# Designing a minibinder against a UrcA family protein

The target is a UrcA family protein from Burkholderiales.

Target sequence: MLNRTTTYKVSLALCSAMLCAATSAAPETAPRVAVNDPKVLMLAAIDAPDGRAAGKLTGELADAITQRFSATSALFMEVTTLARYAQDGCRRLNVRFWQEGVRLAAGQALHKQTIDIGINYCRNGQPPASLRLEKTP

Starting binder sequence: MTSEEYFEEARRAFEERDDPVGLALADIAYFLFKFLPGSFSDEEARELLRQLYDIAERIEREARQ

A model of the two together, with the target as the first chain:
């Protein structure tokens, strides 16, 4: 009788536990990369193995949006890949903007505001010539 | 109509309504347009504006609840 026994490397598990004990505060509060150009995150998402990139926006436009929403956090931006087009370097991306502590009018309860926008984007900065999807993931 | 003209029309409409949600969304669209020049055909600009109007309606509806 042979059971399906998965023998994991003990050193891997022990190393992870020790690292967590040594850096108990950092992983949960790791700062997002600050960018003033959304292209940086969109290109990073195209190149990432998991198709994702995240950061926070800075600069006058981010400040204006924060003021309009009366938000209490930075303006965060997360890019994810919705589809891969057959044309190399072209994607359908979801660009998520979100903030905490948003108030849309005086006296309104504070809440998290999330805005999702779908964009066709290519690494070369031009729109896709075709929206035909990549057949094989 | 060019994608720049579409975004300007949307901004003006939100300004006339005194709509801070719509203005924030228009700022986001302007931000994307200015940093991704040449990435928006007229068809894609219209699609983006449709998304912005849908988002504005959703947020306004939720704020009234």
């Amino acid at each position: 009788m042979l059971n399906r026994t998965t023998t994991y490397k003990v050193s891997l598990a022990l190393c992870s536990a020790m690292l967590c004990a040594a850096t108990s505060a950092a992983p949960e509060t790791a700062p997002r990369v600050a960018v003033n150009d959304p292209k940086v995150l969109m290109l990073a998402a195209i190149d990432a193995p998991d198709g994702r990139a995240a950061g926070k926006l800075t600069g006058e436009l981010a400040d204006a949006i924060t003021q309009r929403f009366s938000a209490t956090s930075a303006l965060f931006m997360e890019v994810t890949t919705l589809a891969r087009y057959a044309q190399d370097g072209c994607r359908r991306l979801n660009v998520r903007f979100w903030q905490e502590g948003v108030r849309l009018a005086a006296g309104q309860a504070l809440h998290k505001q999330t805005i999702d926008i779908g964009i066709n984007y290519c690494r070369n900065g031009q729109p896709p010539a075709s929206l035909r999807l990549e057949k094989t993931p | 109509m060019t994608s720049e003209e579409y975004f300007e029309e949307a901004r003006r409409a939100f300004e006339e309504r005194d709509d801070p949600v719509g203005l924030a969304l228009a700022d986001i669209a302007y931000f994307l347009f200015k940093f991704l020049p040449g990435s928006f055909s007229d068809e894609e600009a219209r699609e983006l504006l449709r998304q912005l109007y849908d988002i504005a309606e959703r947020i306004e509806r939720e704020a009234r609840q």

All structures and binding effects described here were computed, and none were measured.

## Helix 2 and the loop that follows it

The first variant, L32F+Q51E+A63D, sharply reduced predicted binding. In the starting binder, Leu32 lay against the target's Phe97 and Ile119, Gln51 hydrogen-bonded to the backbone of target Gly118, and Ala63 grazed target Gln108. The variant could not be placed reliably, and no single mutation can be blamed.

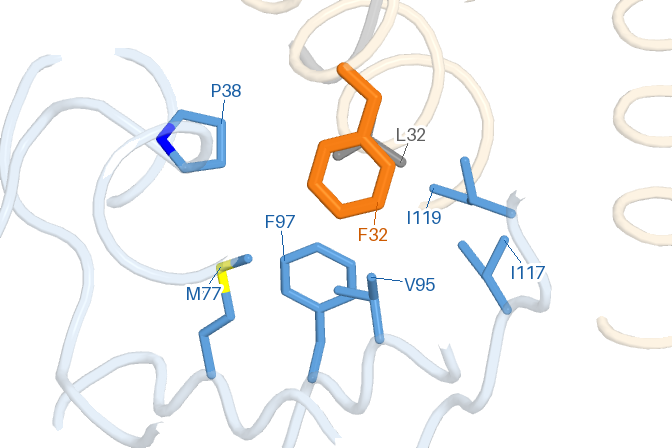
L32F laid onto the earlier pose near target Phe97, Ile117 and Ile119, with the old side chain gray, the new one orange and target residues blue. Dashes in these pictures mark polar contacts in a single prediction; the text goes by what most predictions agree on, which may be fewer bonds.

L36Y also left predicted binding greatly reduced. From the loop after helix 2, the binder's Leu36 had touched target Lys39, Met42 and Tyr121, whereas tyrosine kept only Tyr121. A branched leucine probably fits this spot better than a long, flat ring.

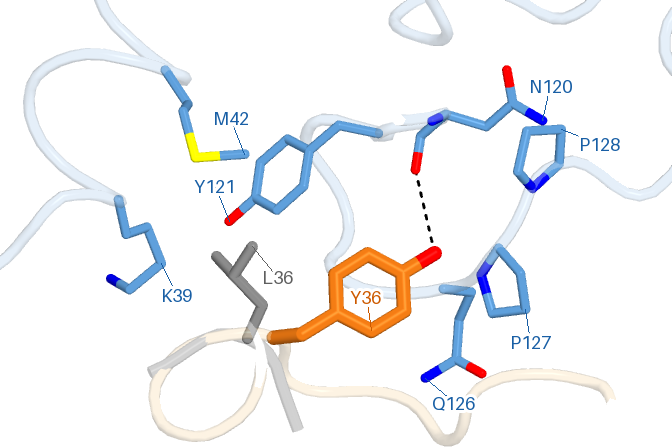
L36Y near target Lys39, Met42 and Tyr121.

With D27Y+F31R, predicted binding was reduced. Tyrosine at binder position 27 rested on target Ala64, giving up the aspartate's salt bridge to Arg68. Arg31 hydrogen-bonded to the backbone of target Asn36 but lost the phenylalanine's contact with Leu57. Either the missing ion pair or the new charge beside a hydrophobic patch could explain the drop.

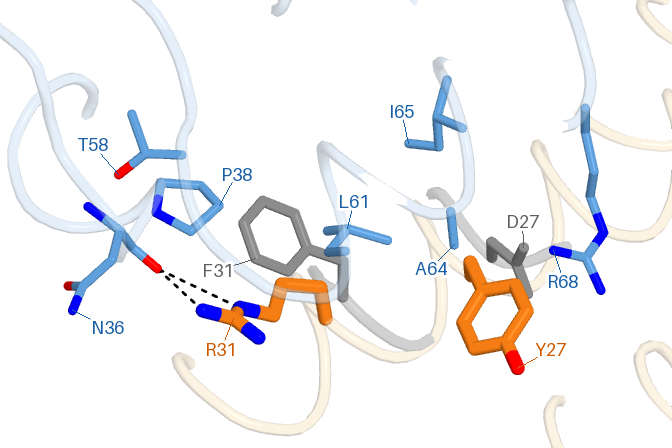
D27Y and F31R near target Asn36, Pro38, Leu61, Ala64 and Arg68.

S39A improved predicted binding and became the current lead. In the binder's loop, Ser39 had hydrogen-bonded to the backbone of target Gly125, while alanine nestled against Tyr121. A methyl group on an aromatic ring may be worth more here than a hydrogen bond that competes with water.

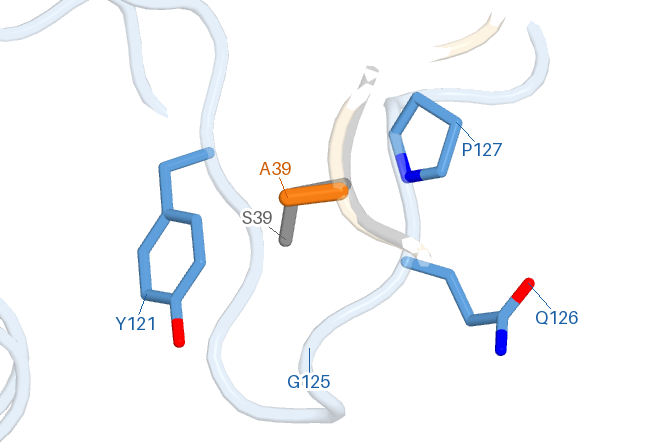
S39A beside target Tyr121 and Gly125.

## Helix 3 and its neighbors

Next came F31K+P37Q+G38L+Q51S, which reduced predicted binding severely and gave no dependable pose. It put a charge where the binder's Phe31 had met target Pro38, Leu57 and Leu61, replaced loop residues that skimmed target Gly125, and shortened Gln51. Their separate effects are unknown.

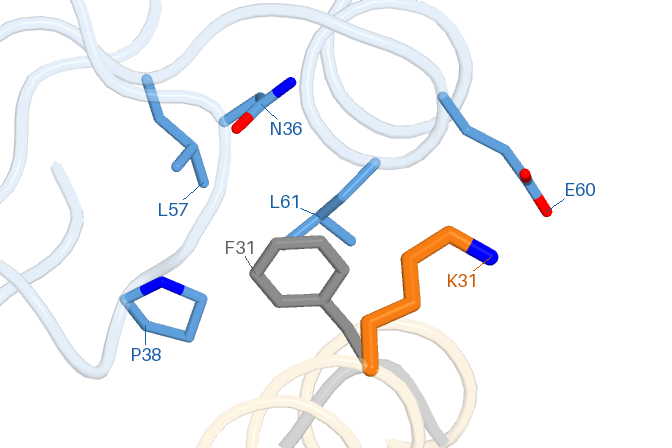
F31K laid onto the earlier pose near target Pro38, Leu57 and Leu61.

Q51N on its own greatly reduced predicted binding, again leaving the placement uncertain. Asparagine retains the amide with which the binder's Gln51 bonded to the backbone of target Gly118, but it is one carbon shorter. It may simply be unable to reach that strand.

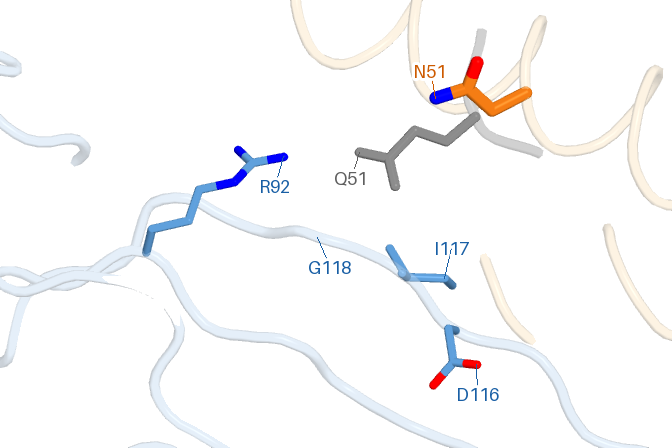
Q51N near target Asp116, Ile117 and Gly118.

R11K+D27E+E44Y brought another large reduction in predicted binding. The binder's Arg11 had sat near the like-charged target Arg68, Asp27 had paired with that arginine, and Glu44 had hydrogen-bonded to target Asn120. Two of the mutations conserved charge, but without a trustworthy pose they cannot be assumed harmless.

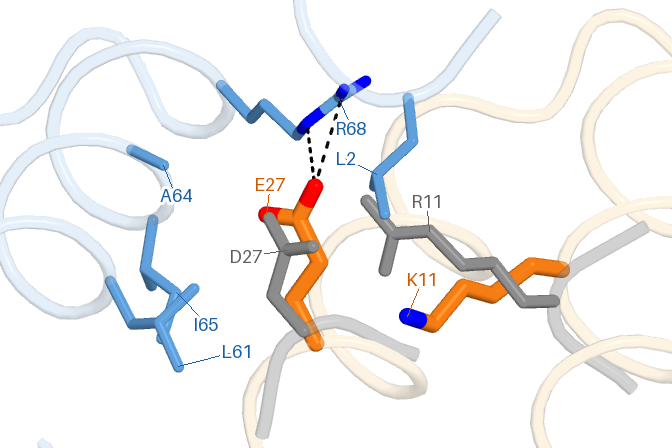
D27E and R11K near target Ile65 and Arg68.

Predicted binding was reduced by L52F. This helix 3 position touched target Ile117 both before and after, but the binder's Ile28 lost target Ile115, and Leu32 traded target Ile119 for Phe97. The larger ring may have nudged helix 2 out of its best fit.

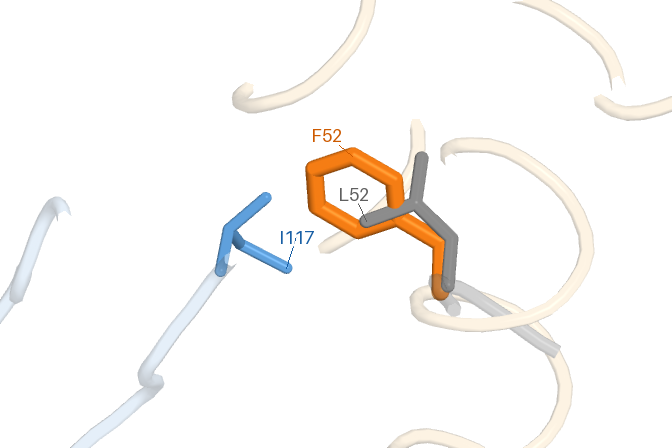
L52F beside target Ile117.

S41N+I59L+E62Q improved predicted binding, and all three mutations were carried forward. Near the end of helix 3, Leu59 settled against target Leu104 and Gln113, which isoleucine had only brushed. Glu62 had had no lasting partner, but Gln62 touched target Leu104, hydrogen-bonded to His111 and bonded through its own backbone to Gln108. The binder's Asn41 just grazed target Pro127. The better-anchored helix end is a plausible source of the gain.

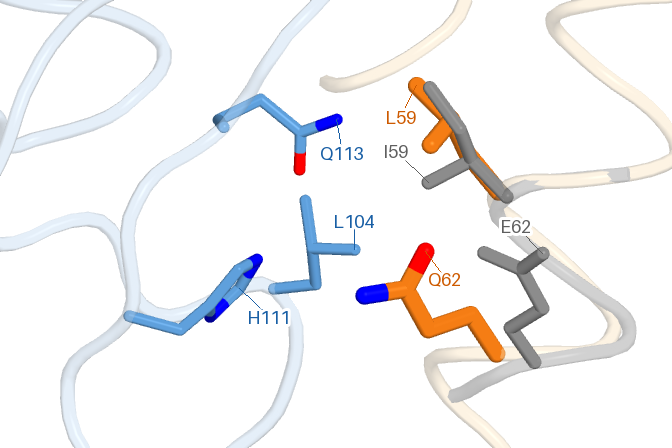
I59L and E62Q with target Leu104, His111 and Gln113.

## The faces of helices 2 and 3

V21I+F31L took over as the current lead, with improved predicted binding. The binder's Ile21 made firmer contact with target Leu104 than valine had. Leu31 kept the phenylalanine's partners, target Pro38, Leu57 and Leu61, and added Phe97. Either mutation could be responsible, but this hydrophobic patch evidently did not need an aromatic ring.

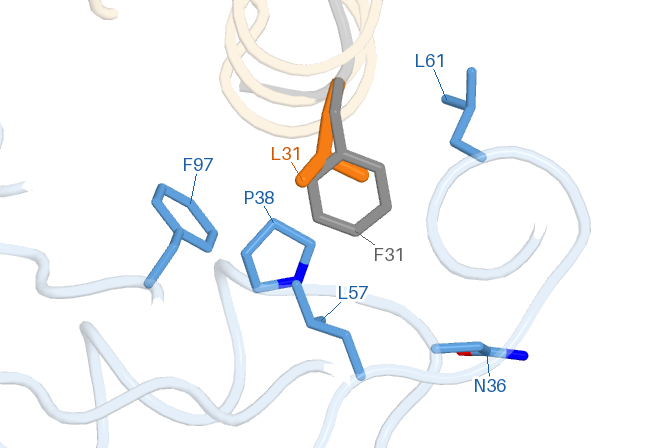
F31L among target Pro38, Leu57, Leu61 and Phe97.

D54E left predicted binding essentially unchanged and was not kept. Neither acidic side chain at this helix 3 position made lasting contact with the target.

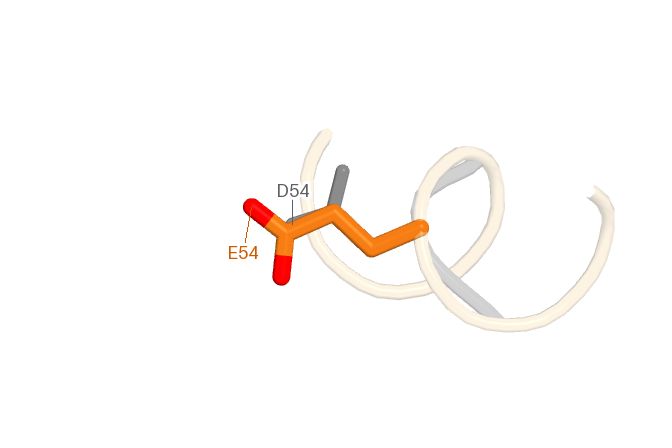
D54E, with no target residue close enough to draw.

Under L31R+F35W+L48R, predicted binding was heavily reduced and no reliable pose emerged. The binder's Phe35 had lain on target Asp37 and Pro38, and Leu48 had brushed target Ile117. Placing arginine in Leu31's hydrophobic site could well be costly, though that mutation was not isolated.

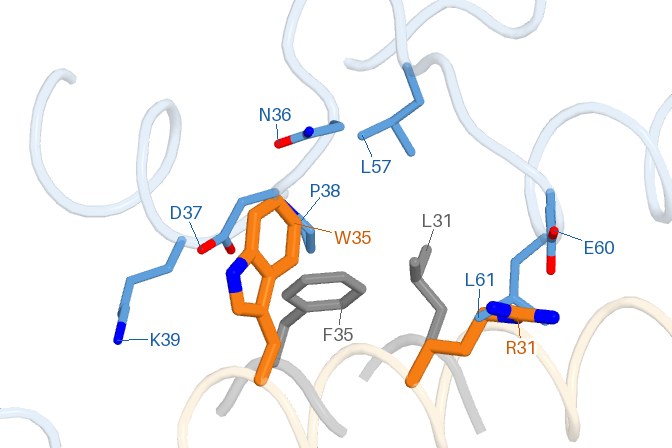
F35W and L31R laid onto the earlier pose near target Asp37, Pro38, Leu57 and Leu61.

The variant D27Y+I28Y+F35L+N41R reduced predicted binding. The binder's Tyr28 reached beyond target Ile65 to Phe97 and Ile115, and Arg41 hydrogen-bonded to the backbone of target Pro128. However, Tyr27 gave up the salt bridge to target Arg68, the binder's Leu23 and Ala24 also lost contacts with that arginine, and Leu35 no longer touched target Asp37. The gains apparently did not cover the losses.

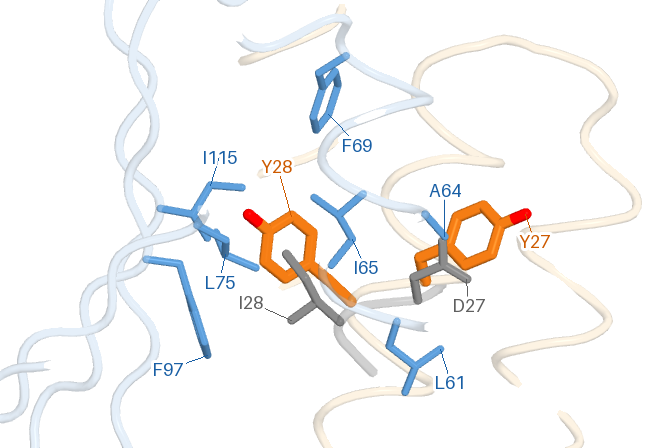
D27Y and I28Y near target Leu61, Ala64, Ile65, Phe97 and Ile115.

F35W+E44R greatly reduced predicted binding, and the binder adopted a different pose. Trp35 lay among target Pro38, Leu57, Leu61, Ala62, Ile65 and Leu75, largely the surface that earlier residues of helix 2 had covered. Arg44 touched target Ile119 and lacked the glutamate's hydrogen bond to Asn120. A well-surrounded tryptophan is no guarantee of a better interface when the whole binder moves.

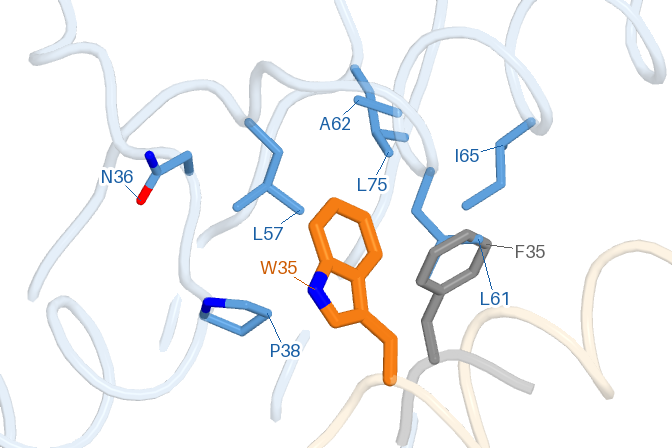
F35W near target Leu57, Leu61, Ile65 and Leu75, with the old binder laid onto the new pose.

With F7I+I28L+G38S+L49I, predicted binding was improved, and this variant became the current lead. The binder's Leu28 kept target Ile65 and added Phe97 and Ile117, while Leu32 regained target Phe97. Binder positions 7 and 49 stayed off the interface, and position 38 still only skimmed a target loop. Leu28 offers the most visible explanation, although it was never tried alone.

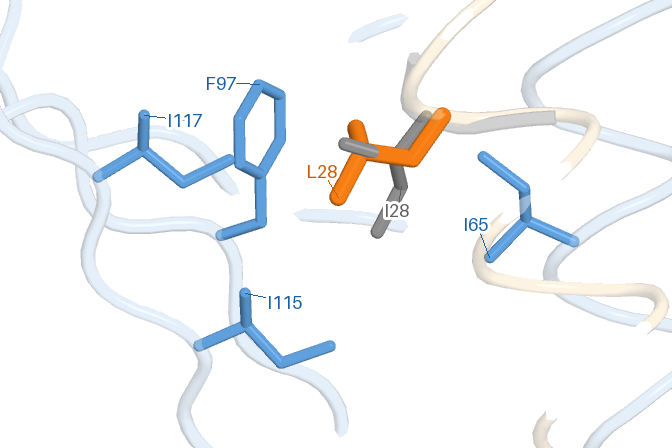
I28L among target Ile65, Phe97, Ile115 and Ile117.

A24S+Q51R reduced predicted binding steeply, and the binder could not be placed with confidence. Serine brought a hydroxyl to where the binder's Ala24 had tucked against target Arg68 and Phe69, and arginine replaced the amide that bonded to target Gly118. Every variant lacking Gln51 fared badly, though only Q51N tested that position alone.

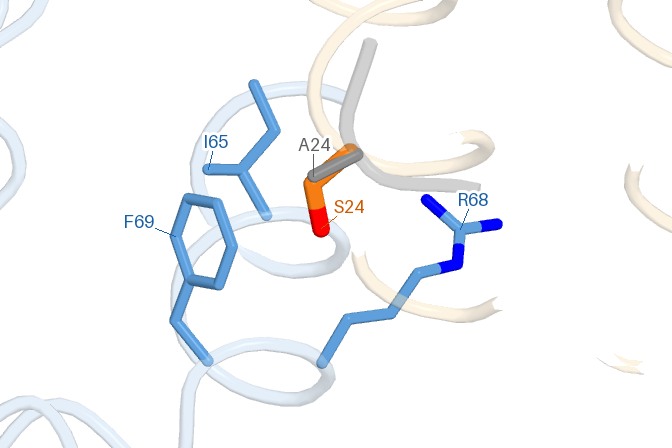
A24S near target Ile65, Arg68 and Phe69.

## Helix 1 and the surface around target Arg68

Y6L improved predicted binding and joined the current lead. Neither tyrosine nor leucine at this helix 1 position had a steady partner on the target, so the contacts do not explain the gain. An effect on the binder's own fold is possible.

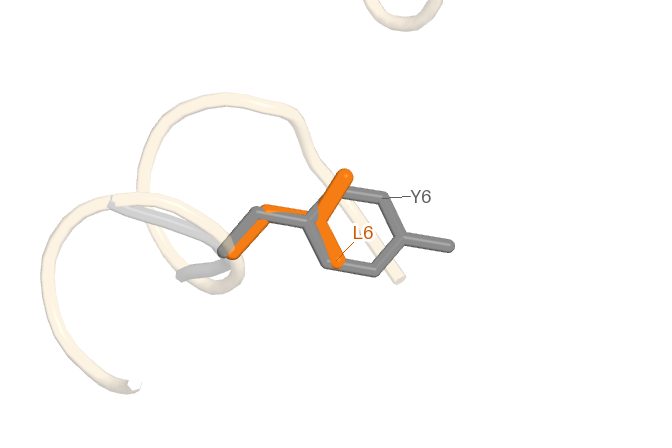
Y6L, with no target residue near enough to show.

D27L alone reduced predicted binding. Leucine touched target Ala64 and Ile65 but could not replace the aspartate's salt bridge to Arg68. The binder's Ala24 also lost target Arg68, and Leu31 lost target Phe97. Together with the tyrosine variants, this suggests that the ion pair helps seat helix 2.

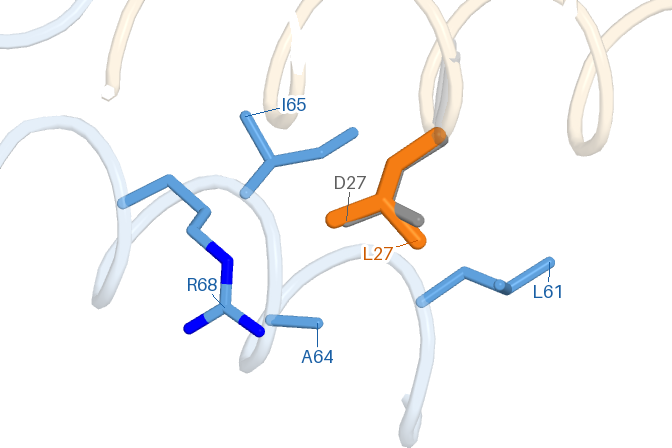
D27L beside target Leu61, Ala64, Ile65 and Arg68.

For I21V+D27L+F35M+S38G, predicted binding was likewise reduced. The binder's Met35 preserved the contacts with target Asp37 and Pro38, and the reversions at positions 21 and 38 still only grazed the target. Leu27 again lacked the salt bridge, and the accompanying mutations did not make up for it.

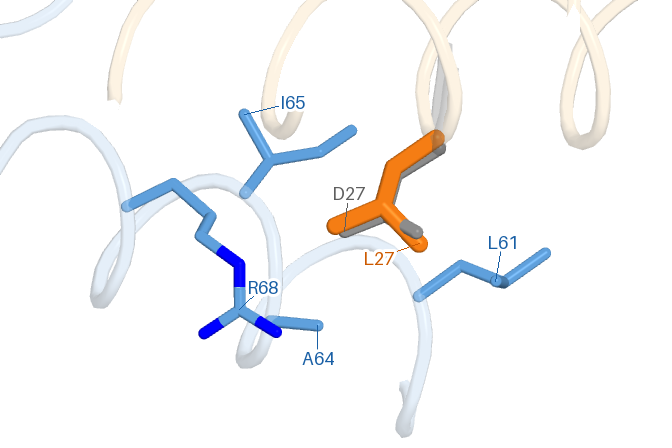
D27L in the combined variant, near target Ala64, Ile65 and Arg68.

## The whole interface

The best design was the lead produced by Y6L, and its predicted binding was greatly improved over the start, with a confidently modelled interface. It carried Y6L+F7I+V21I+I28L+F31L+G38S+S39A+S41N+L49I+I59L+E62Q.

Final binder sequence: MTSEELIEEARRAFEERDDPIGLALADLAYLLFKFLPSAFNDEEARELIRQLYDIAERLERQARQ

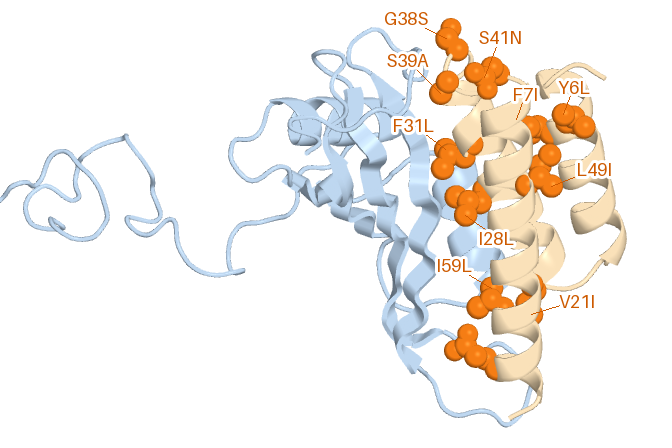
The final complex, with the target pale blue, the binder pale orange and side chains that differ from the start shown as orange spheres.

## What this target wants from a binder

The predictions favor a hydrophobic helix 2 face, with leucines at binder positions 28, 31 and 32 covering target Pro38, Leu57, Leu61, Ile65, Phe97 and Ile117. Beside them, the binder's small Ala24 sits on target Arg68 and Phe69, and Phe35 on target Asp37 and Pro38. The following loop does best with Leu36 and Ala39 against target Tyr121.

Around this center, the predictions favor specific polar partners, most clearly the binder's Asp27 for target Arg68 and a full-length Gln51 for the backbone of target Gly118. Along helix 3, the best design also pairs Glu44 with target Asn120, Glu47 with target Arg92 and Arg58 with the backbone of target Thr114, while Leu59 and Gln62 meet target Leu104.

The single mutations argue against aromatic rings at binder positions 36 and 52, a shorter amide at 51 and a hydrophobic replacement for Asp27. Positive charge at 31, tryptophan at 35 and replacements for Glu44 also look risky, though they appeared only alongside other mutations.